A nanobody against a bacterial guanylate cyclase domain-containing protein

The target was a bacterial guanylate cyclase domain-containing protein, with this sequence: MRLAQAVLVIVDISGYTDFIVKREVSLLHAEQIISELLEAMIDRAEHPLVLNKLEGDAAFLYREIDGEPRPVVHDVLAQLHVLFEAFAVCLGRIEVARSNCDCSACANVGGLRLKAFVHAGEIAIKQVRQFEELAGEPVILVHRLMKNHVSGREYVLLTDQIVRAWPDARMVGAEHGEIFEGVGELVLRVLAPTELPVRADPPFPG

The starting nanobody, numbered sequentially like the target, was: QVQLVETGGGLVQPGGSLRLSCTASGFTVSDYNMTWYRQAPGKQRELVAVIFRDGGRTNYTDSVRGRFTISRDNTKNMVYLQMNSLKPEDTAVYYCNVLGRISWGQGTQVTVSS

Backbone model:
């Protein structure tokens, strides 16, 4: 077990309620669609993000901070933009591939969106049997961010710890106050995915 | 090759105006959130204005709000910063960039002095 400073990221596929499966065929197609979307994002997460675990229709990722936080946070946020793009591309392909299927999951795939939650703090990294586990207050907090009152299905939530490392966030998103049980009131920054920083070579491959 | 070239700086008296231009090549400015930053002597570079790709919405740091206007011309692939009611505190090198990009051009010097 060791202590580390880390950036913590959860990406969560929203719209699942409208995606609900009432039949076996719909369930299989729903899980195939969710798995394809998660895999598309995970395939683009490496460098700098590390996948810790899948949590239903969400992925929990992190990056240790080995020095100054600002370069690490910026790199993570830029990679998060790439994940949102990978999600959108994959969603488009799935919509075409499943356009002739009438099941509830395939009919509603176009309504799926992605949310992201980004926090930073000191965590414990430990081994429990064969599993690497992350623990600590920051891990608890980033998961609690998922239950919030932000309207819409597509956004990025940043805690103040992230905004301190990327102050431009104060110019690009909107302030959002949220009260969390056991934590109190937090001031969060809500961004659209298009407001995330881009990598140094900004033309994205077509 | 991505390239951003800033022009239009100069010496101006307090209360005066300047229009900065940014010529972009290697990408389409309307696909990105475009920015102006400035760096005064001995200070860190700060974000001054942003124009967002979705709908062309804009934002400004408090010290320039109401005096500076960011705009773009998609047909010329250019971004502008109209600076009115200039103050000595606005003296800086001004840089055009894509939001989040860490490579910088040479910038254009703006000096506001009596």
């Amino acid at each position: 077990m060791r202590l580390a400073q880390a950036v913590l990221v959860i990406v969560d596929i929203s719209g699942y309620t409208d995606f609900i499966v009432k039949r076996e065929v719909s369930l299989l197609h729903a899980e195939q669609i969710i798995s394809e979307l998660l895999e598309a994002m995970i395939d683009r997460a490496e460098h700098p993000l590390v996948l810790n675990k899948l949590e239903g229709d969400a992925a929990f990722l992190y990056r240790e901070i080995d020095g100054e936080p600002r370069p690490v946070v910026h790199d993570v946020l830029a990679q998060l933009h790439v994940l949102f793009e990978a999600f959108a591309v994959c969603l488009g392909r799935i919509e075409v591939a499943r356009s002739n299927c009438d099941c509830s999951a395939c009919a509603n795939v176009g309504g799926l969106r992605l949310k992201a939650f980004v926090h930073a703090g000191e965590i414990a990294i430990k081994q429990v049997r064969q599993f690497e586990e992350l623990a600590g207050e920051p891990v608890i907090l980033v998961h609690r961010l998922m239950k919030n009152h932000v309207s819409g299905r597509e956004y990025v939530l940043l805690t103040d710890q992230i905004v301190r490392a990327w102050p431009d966030a104060r110019m690009v998103g909107a302030e959002h106050g949220e009260i969390f049980e056991g934590v109190g009131e937090l001031v969060l920054r809500v961004l659209a995915p298009t407001e995330l920083p881009v990598r140094a070579d900004p033309p994205f491959p077509g | 090759q991505v390239q951003l070239v800033e022009t239009g700086g100069g010496l101006v008296q307090p209360g005066g105006s300047l229009r900065l231009s940014c010529t972009a090549s290697g990408f389409t400015v309307s696909d990105y959130n475009m920015t102006w930053y400035r760096q005064a002597p001995g200070k860190q570079r700060e974000l001054v204005a942003v124009i967002f790709r979705d709908g062309g919405r804009t934002n400004y740091t408090d010290s320039v709000r109401g005096r500076f206007t960011i705009s773009r011309d998609n047909t010329k692939n250019m971004v502008y910063l109209q600076m009115n009611s200039l103050k000595p505190e606005d003296t800086a090198v001004y840089y055009c960039n894509v939001l989040g990009r860490i490579s910088w051009g040479q910038g254009t010097q703006v000096t506001v002095s009596s």

None of these binders was ever made or tested, so every structure and every effect on binding is a computed prediction.

The first step swapped the binder's phenylalanine 52 to glycine. This CDR2 ring lay against the target's Val172 and Glu195. The variant was predicted to bind far worse than the parent, meaning the best design so far, and it had no reliable pose. Glycine has no side chain, so the swap probably emptied a space that the ring had filled.

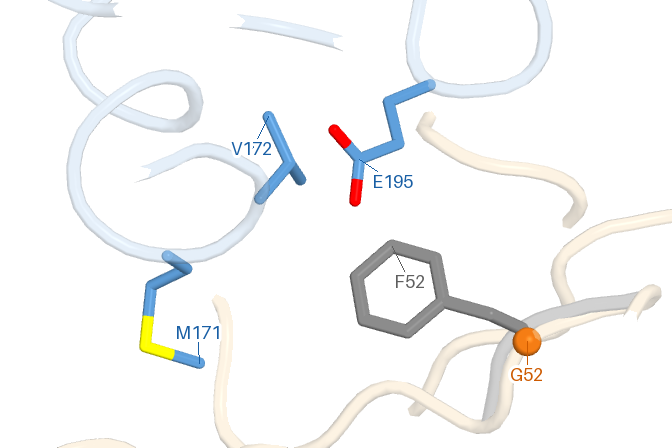
Phenylalanine 52 to glycine, overlaid on the parent's pose near the target's Met171, Val172 and Glu195, with old side chains gray, new ones orange and target residues blue. Dashes in these pictures mark polar contacts in a single prediction; the text goes by what most predictions agree on, which may be fewer bonds.

Next, in CDR3, came leucine 99 to isoleucine. The leucine also rested on the target's Val172. Predicted binding was reduced, and the parent stayed. Isoleucine only grazed the target's Val172, Pro197 and Val198. The two side chains are equally large, but isoleucine branches closer to the backbone, which may have suited this surface less well.

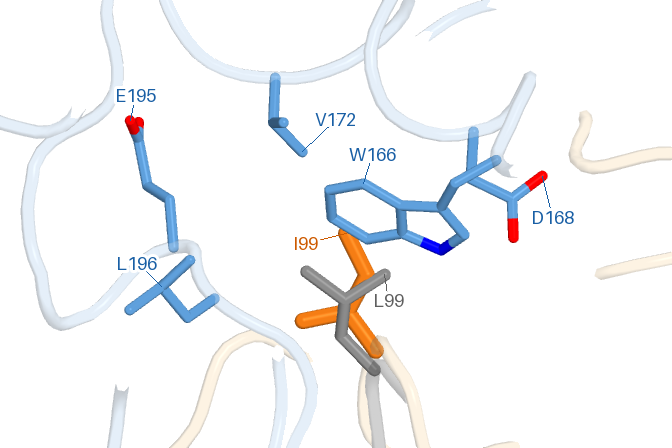
Leucine 99 to isoleucine, with the target's Trp166, Asp168, Val172, Glu195 and Leu196.

One position along, the swap was glycine 100 to threonine. The glycine made a hydrogen bond through its backbone to the target's His74. This variant ranked far worse, and the model could not place it with confidence. Threonine has a backbone too, so the likelier trouble was its added bulk, or a loop shape that only glycine adopts easily.

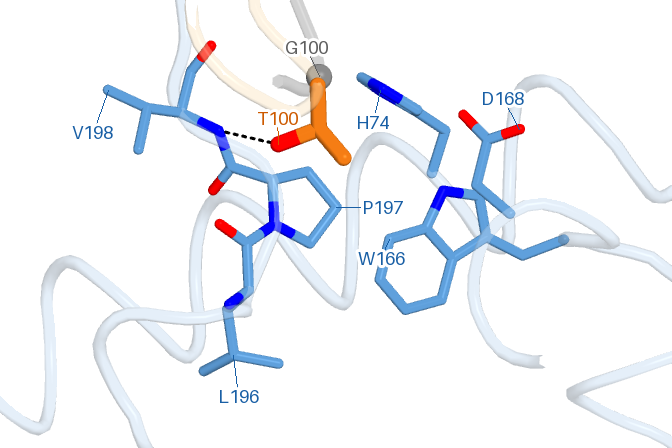
Glycine 100 to threonine, among the target's His74, Trp166, Asp168 and Leu196 to Val198.

Back in CDR2, a step took arginine 57 to leucine. The arginine formed a salt bridge with the target's Glu195. The swap was predicted to destabilize the complex severely, and no dependable pose emerged. Leucine can neither balance a carboxylate's charge nor hydrogen-bond to it with its side chain, which plausibly explained the loss.

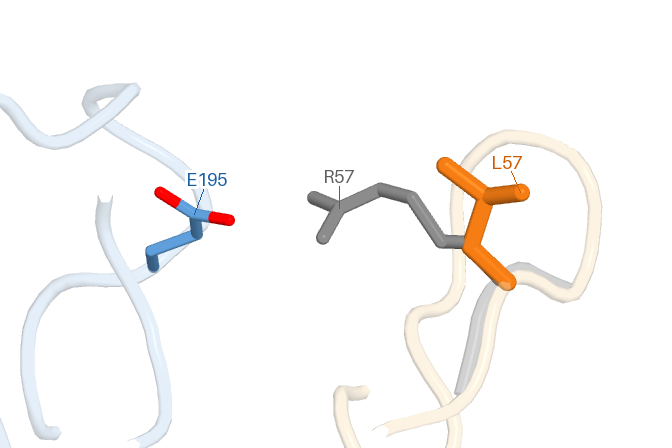
Arginine 57 to leucine, laid onto the parent's pose beside the target's Glu195.

The same exchange was then tried in CDR3, arginine 101 to leucine. This arginine brushed the target's Val198. Predicted binding was improved, and the variant became the parent. Leu101 settled against the target's Ala200 and Phe204, while the binder's Val2 traded its contact with Pro202 for one with Phe204. In this design the arginine had no salt bridge to give up, and leucine seemed a reasonable match for its nonpolar neighbors.

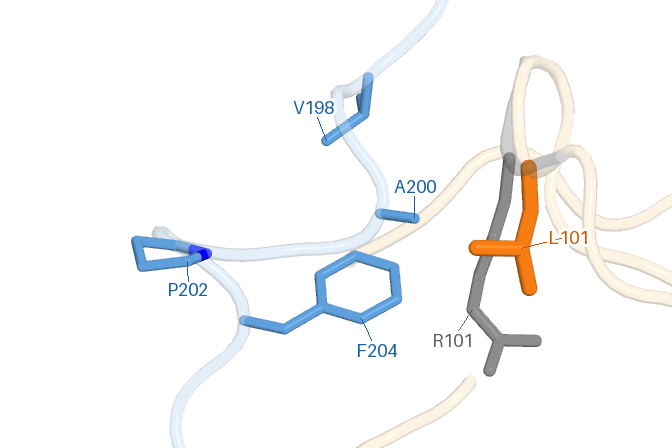
Arginine 101 to leucine, with the target's Val198, Ala200, Pro202 and Phe204.

With Leu101 in place, the next swap was isoleucine 102 to leucine, also in CDR3. The isoleucine made only glancing contact with the target's His74. The variant was predicted to bind far better and was carried forward. Leu102 now packed against that histidine. Moving the branch one carbon outward probably let the side chain meet the ring more fully, although one closer contact hardly accounted for so large a gain.

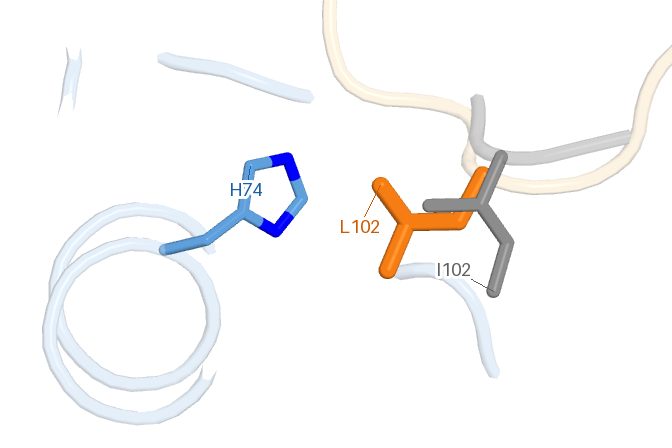
Isoleucine 102 to leucine, next to the target's His74.

In CDR1, a step changed phenylalanine 27 to tyrosine. In the parent, this ring leaned on the target's Phe204. The variant ranked worse and was dropped. Tyr27 held no lasting contact with the target, the binder's Val2 left Phe204, and its Val98 and Leu99 lost their contacts with Val198. New ones appeared elsewhere, including a hydrogen bond from the binder's Arg53 to the target's His81. The added hydroxyl may have unsettled the nonpolar cluster around the target's tail.

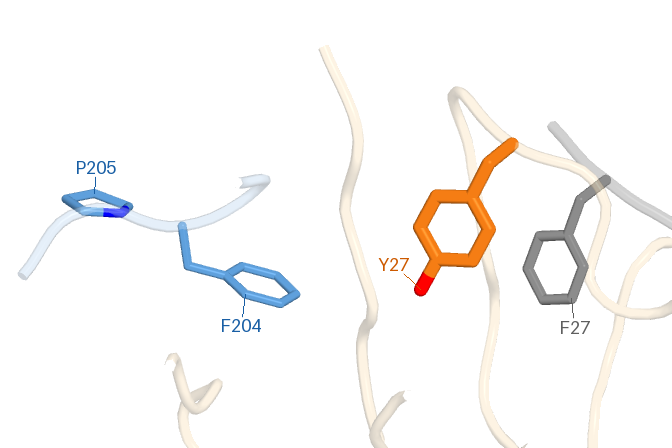
Phenylalanine 27 to tyrosine, near the target's Phe204 and Pro205.

A hydroxyl was then added in CDR2, with phenylalanine 52 to tyrosine. The old ring still touched the target's Val172 and Glu195. Predicted binding was sharply reduced. Tyr52 kept Glu195 but lost Val172, and among other rearrangements the binder's Leu99 lost its backbone hydrogen bond to the target's Val198. With both glycine and tyrosine ranking far below phenylalanine, this site appeared to need a ring without a polar tip.

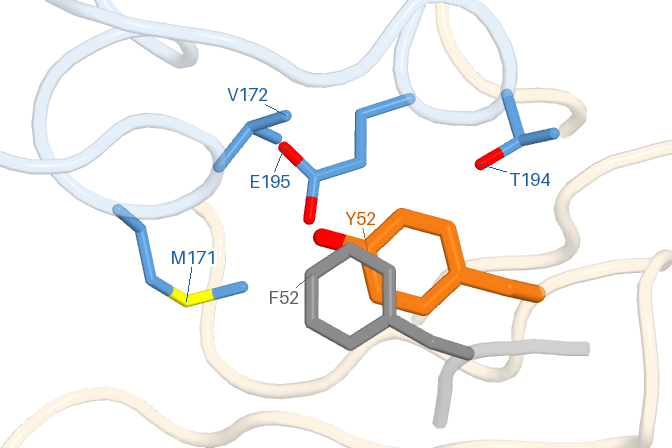
Phenylalanine 52 to tyrosine, with the target's Met171, Val172, Thr194 and Glu195.

The following step swapped arginine 57 to asparagine, again at the CDR2 residue paired with the target's Glu195. It ranked far worse than the parent. Asn57 found no steady partner, and the binder's Val98 came off the target's Val198, while its Arg53 and Asp54 gained contacts with His81 and Thr194. Polarity alone was apparently not enough, since asparagine, like leucine, lacks arginine's charge and reach.

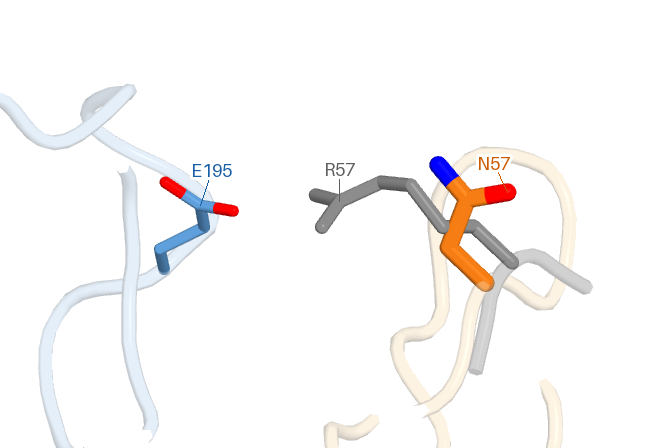
Arginine 57 to asparagine, beside the target's Glu195.

Then came glycine 100 to glutamine, at the CDR3 residue whose backbone bonded to the target's His74. The complex was predicted to be much less stable. Gln100 did touch the target's His74, Pro197 and Phe204, but the pose shifted and the hydrogen bond to His74 was gone. The binder's Asn33 switched its bond from the backbone of Thr194 to that of Leu196, and its Val2 and Val98 lost their packing. Making room for a side chain seemed to cost more than the new contacts returned.

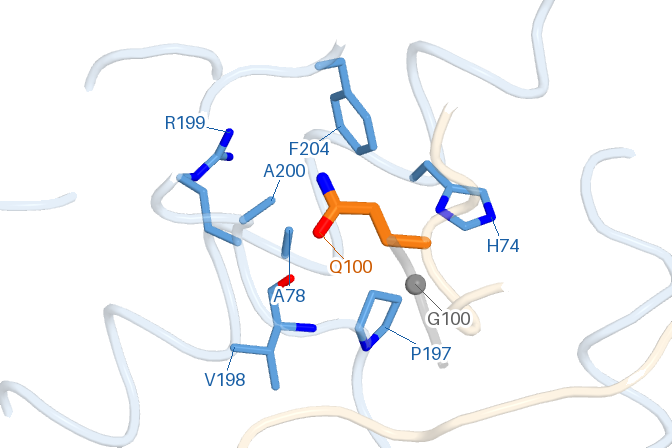
Glycine 100 to glutamine, among the target's His74, Ala78, Pro197 to Ala200 and Phe204.

The next swap was leucine 99 to phenylalanine. By now this CDR3 leucine lay against the target's Trp166 and shared a backbone hydrogen bond with Val198. The variant was predicted to bind better, and it took over as the parent. Phe99 kept both contacts and also reached the target's Asp168, Val172, Leu196 and Pro197, though the binder's Thr61 lost touch with Met171. The broad ring probably filled a largely nonpolar pocket that leucine had only partly occupied and isoleucine had scarcely engaged.

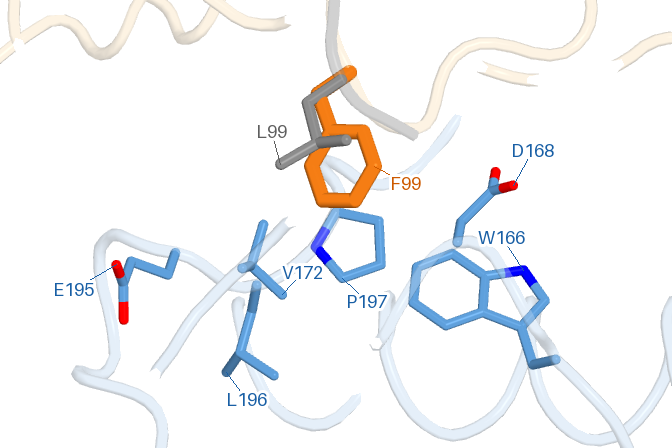
Leucine 99 to phenylalanine, with the target's Trp166, Asp168, Val172 and Glu195 to Pro197.

Phenylalanine was also tried in CDR2, as asparagine 59 to phenylalanine. The asparagine made a hydrogen bond to the backbone of the target's Met171. Predicted binding was greatly reduced, and the variant's position on the target was uncertain. The ring could not have replaced the amide's hydrogen bond, and it may have been too bulky as well.

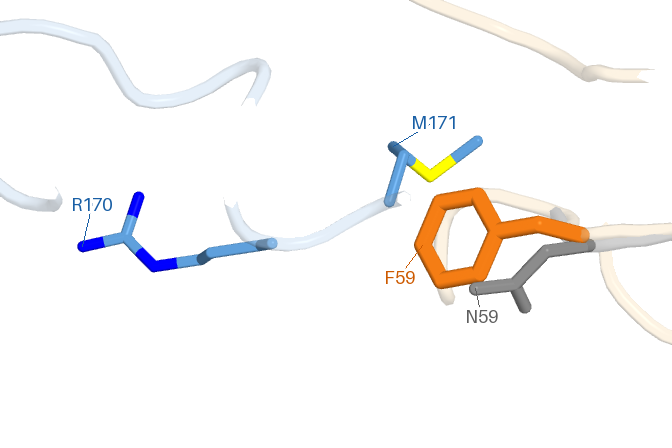
Asparagine 59 to phenylalanine, superimposed on the parent's pose by the target's Arg170 and Met171.

A step then revisited glycine 100 to threonine, now with Phe99, Leu101 and Leu102 around it in CDR3. The glycine's backbone still bonded to the target's His74. Once more the variant ranked far worse, with no trustworthy pose. The changed neighbors had apparently made the position no more tolerant.

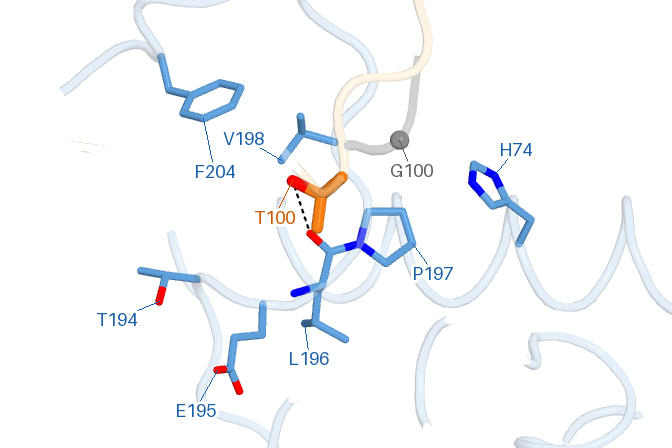
Glycine 100 to threonine, with the target's His74, Thr194 to Val198 and Phe204.

In CDR1, the next step took tyrosine 32 to arginine. The tyrosine sat against the target's Val198 and Phe204. This was predicted to destabilize the complex, and the parent was kept. Arg32 touched the target's Pro202 instead, and the binder's Tyr37 no longer packed against Asp168. A flexible, charged side chain was probably a poor substitute for a ring on those two nonpolar residues.

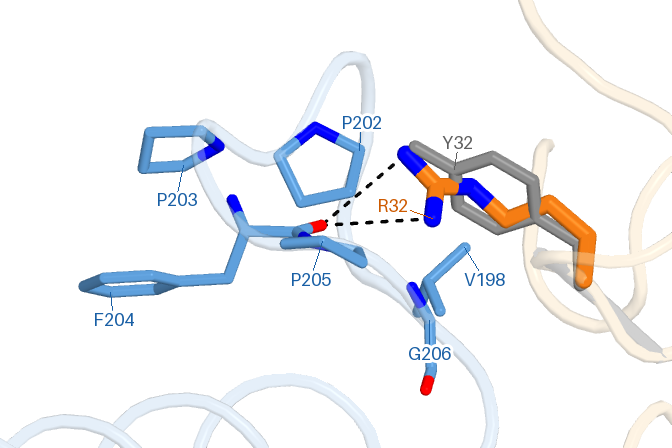
Tyrosine 32 to arginine, near the target's Val198 and Pro202 to Gly206.

Then leucine 101 to arginine restored the original CDR3 residue. The leucine was in contact with the target's Val198, Ala200 and Phe204. Predicted binding was essentially unchanged, so Leu101 stayed. This time Arg101 formed a salt bridge with the target's Asp201 and a backbone hydrogen bond with Val198, while the binder's Val2 moved from Phe204 to Asp201 and Pro202. These polar contacts may have offset the lost packing. Leucine's earlier advantage therefore seemed to depend on the rest of the loop, where positions 99 and 102 had since changed.

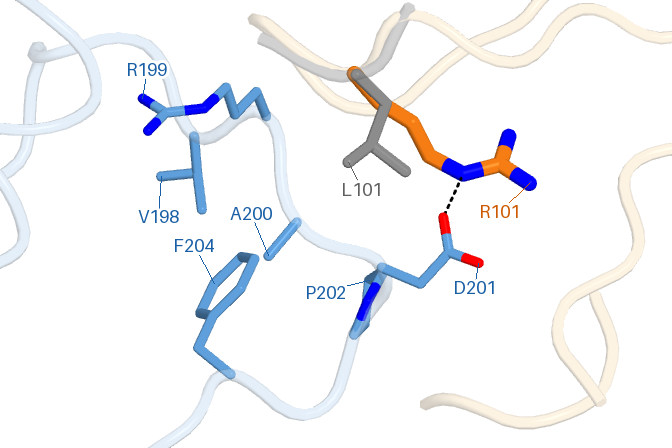
Leucine 101 to arginine, with the target's Val198 to Pro202 and Phe204.

Another step changed glycine 100 to asparagine, replacing the CDR3 residue bonded to the target's His74. The variant was predicted to bind far worse and could not be placed reliably. Asparagine can often stand in for glycine in a tight turn, so this result, with those for threonine and glutamine, suggested a shortage of room.

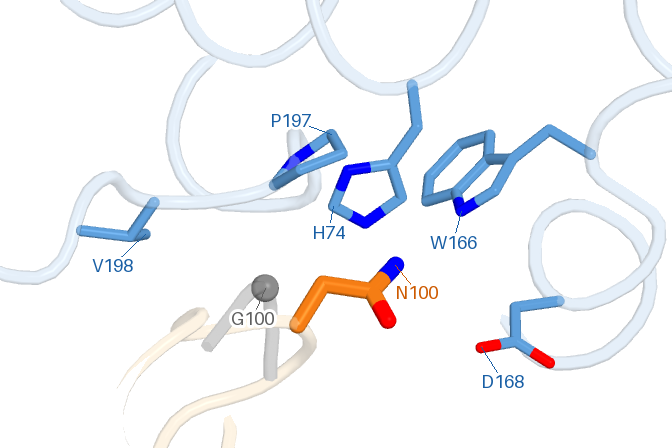
Glycine 100 to asparagine, among the target's His74, Trp166, Asp168, Pro197 and Val198.

In CDR1, a swap took asparagine 33 to phenylalanine. This asparagine hydrogen-bonded to the backbone of the target's Thr194. The variant ranked far below the parent, and its pose was left unresolved. As at position 59, a large ring had replaced a small polar group, and either the lost bond or crowding could have been responsible.

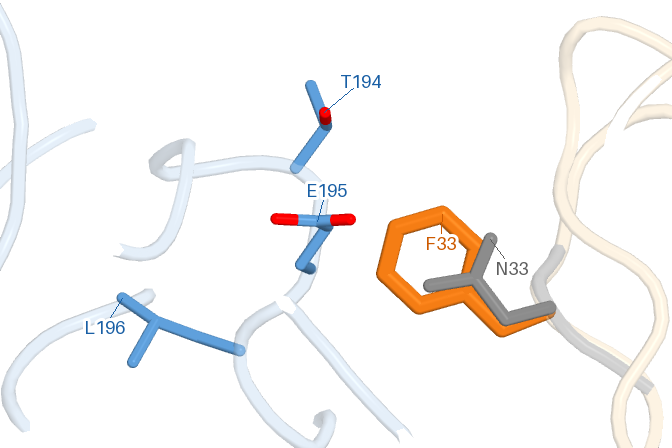
Asparagine 33 to phenylalanine, laid over the parent's pose near the target's Thr194, Glu195 and Leu196.

In CDR2, a step swapped valine 50 to isoleucine. The valine rested against the target's Met171. The two designs ranked about the same, and the parent was retained. Ile50 touched the same methionine, so the extra carbon seemed to fit without adding anything useful.

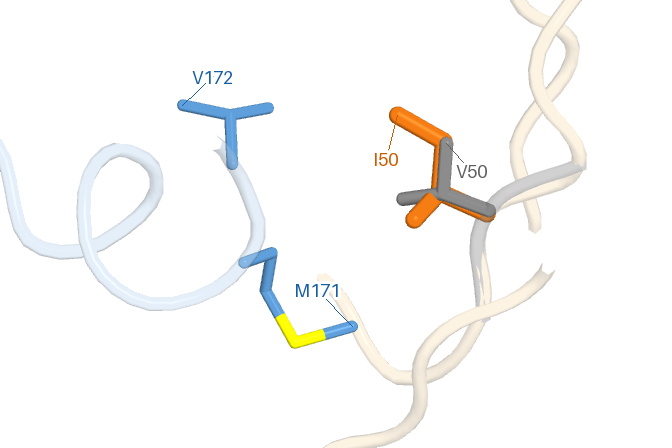
Valine 50 to isoleucine, with the target's Met171 and Val172.

The best design overall carried three swaps, all in CDR3: leucine 99 to phenylalanine, arginine 101 to leucine and isoleucine 102 to leucine. It was predicted to bind far better than the starting nanobody, and its interface was modelled with confidence.

Its sequence was: QVQLVETGGGLVQPGGSLRLSCTASGFTVSDYNMTWYRQAPGKQRELVAVIFRDGGRTNYTDSVRGRFTISRDNTKNMVYLQMNSLKPEDTAVYYCNVFGLLSWGQGTQVTVSS

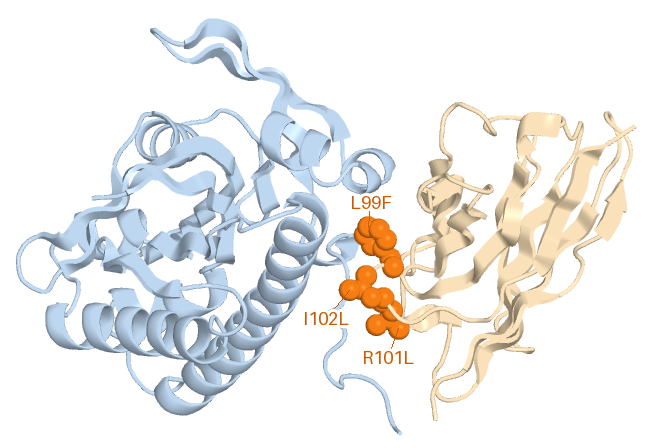
The whole final complex, with the target pale blue, the binder pale orange and the side chains that differ from the start as orange spheres.

For this target, the predictions favored a closely fitted, nonpolar CDR3. They preferred phenylalanine at binder position 99, in the pocket around the target's Trp166, Val172, Leu196 and Pro197, and leucine at 102 against His74. Position 100 did best as glycine. Position 101 was more forgiving, taking either leucine against the target's Phe204 or, in the later loop, arginine paired with Asp201.

Outside CDR3, the predictions favored keeping the binder's rings, with Phe52 on the target's Val172 and Glu195, and Phe27 and Tyr32 on Phe204. They also favored its polar anchors, with Arg57 paired to the target's Glu195, and Asn33 and Asn59 bonded to the backbones of Thr194 and Met171. Valine and isoleucine served about equally at position 50. The changes to avoid, by these predictions, were a side chain at 100, isoleucine at 99 or 102, a hydroxyl on Phe27 or Phe52, loss of the ring at 32 or 52, a neutral residue at 57, and a bulky ring in place of either anchoring asparagine.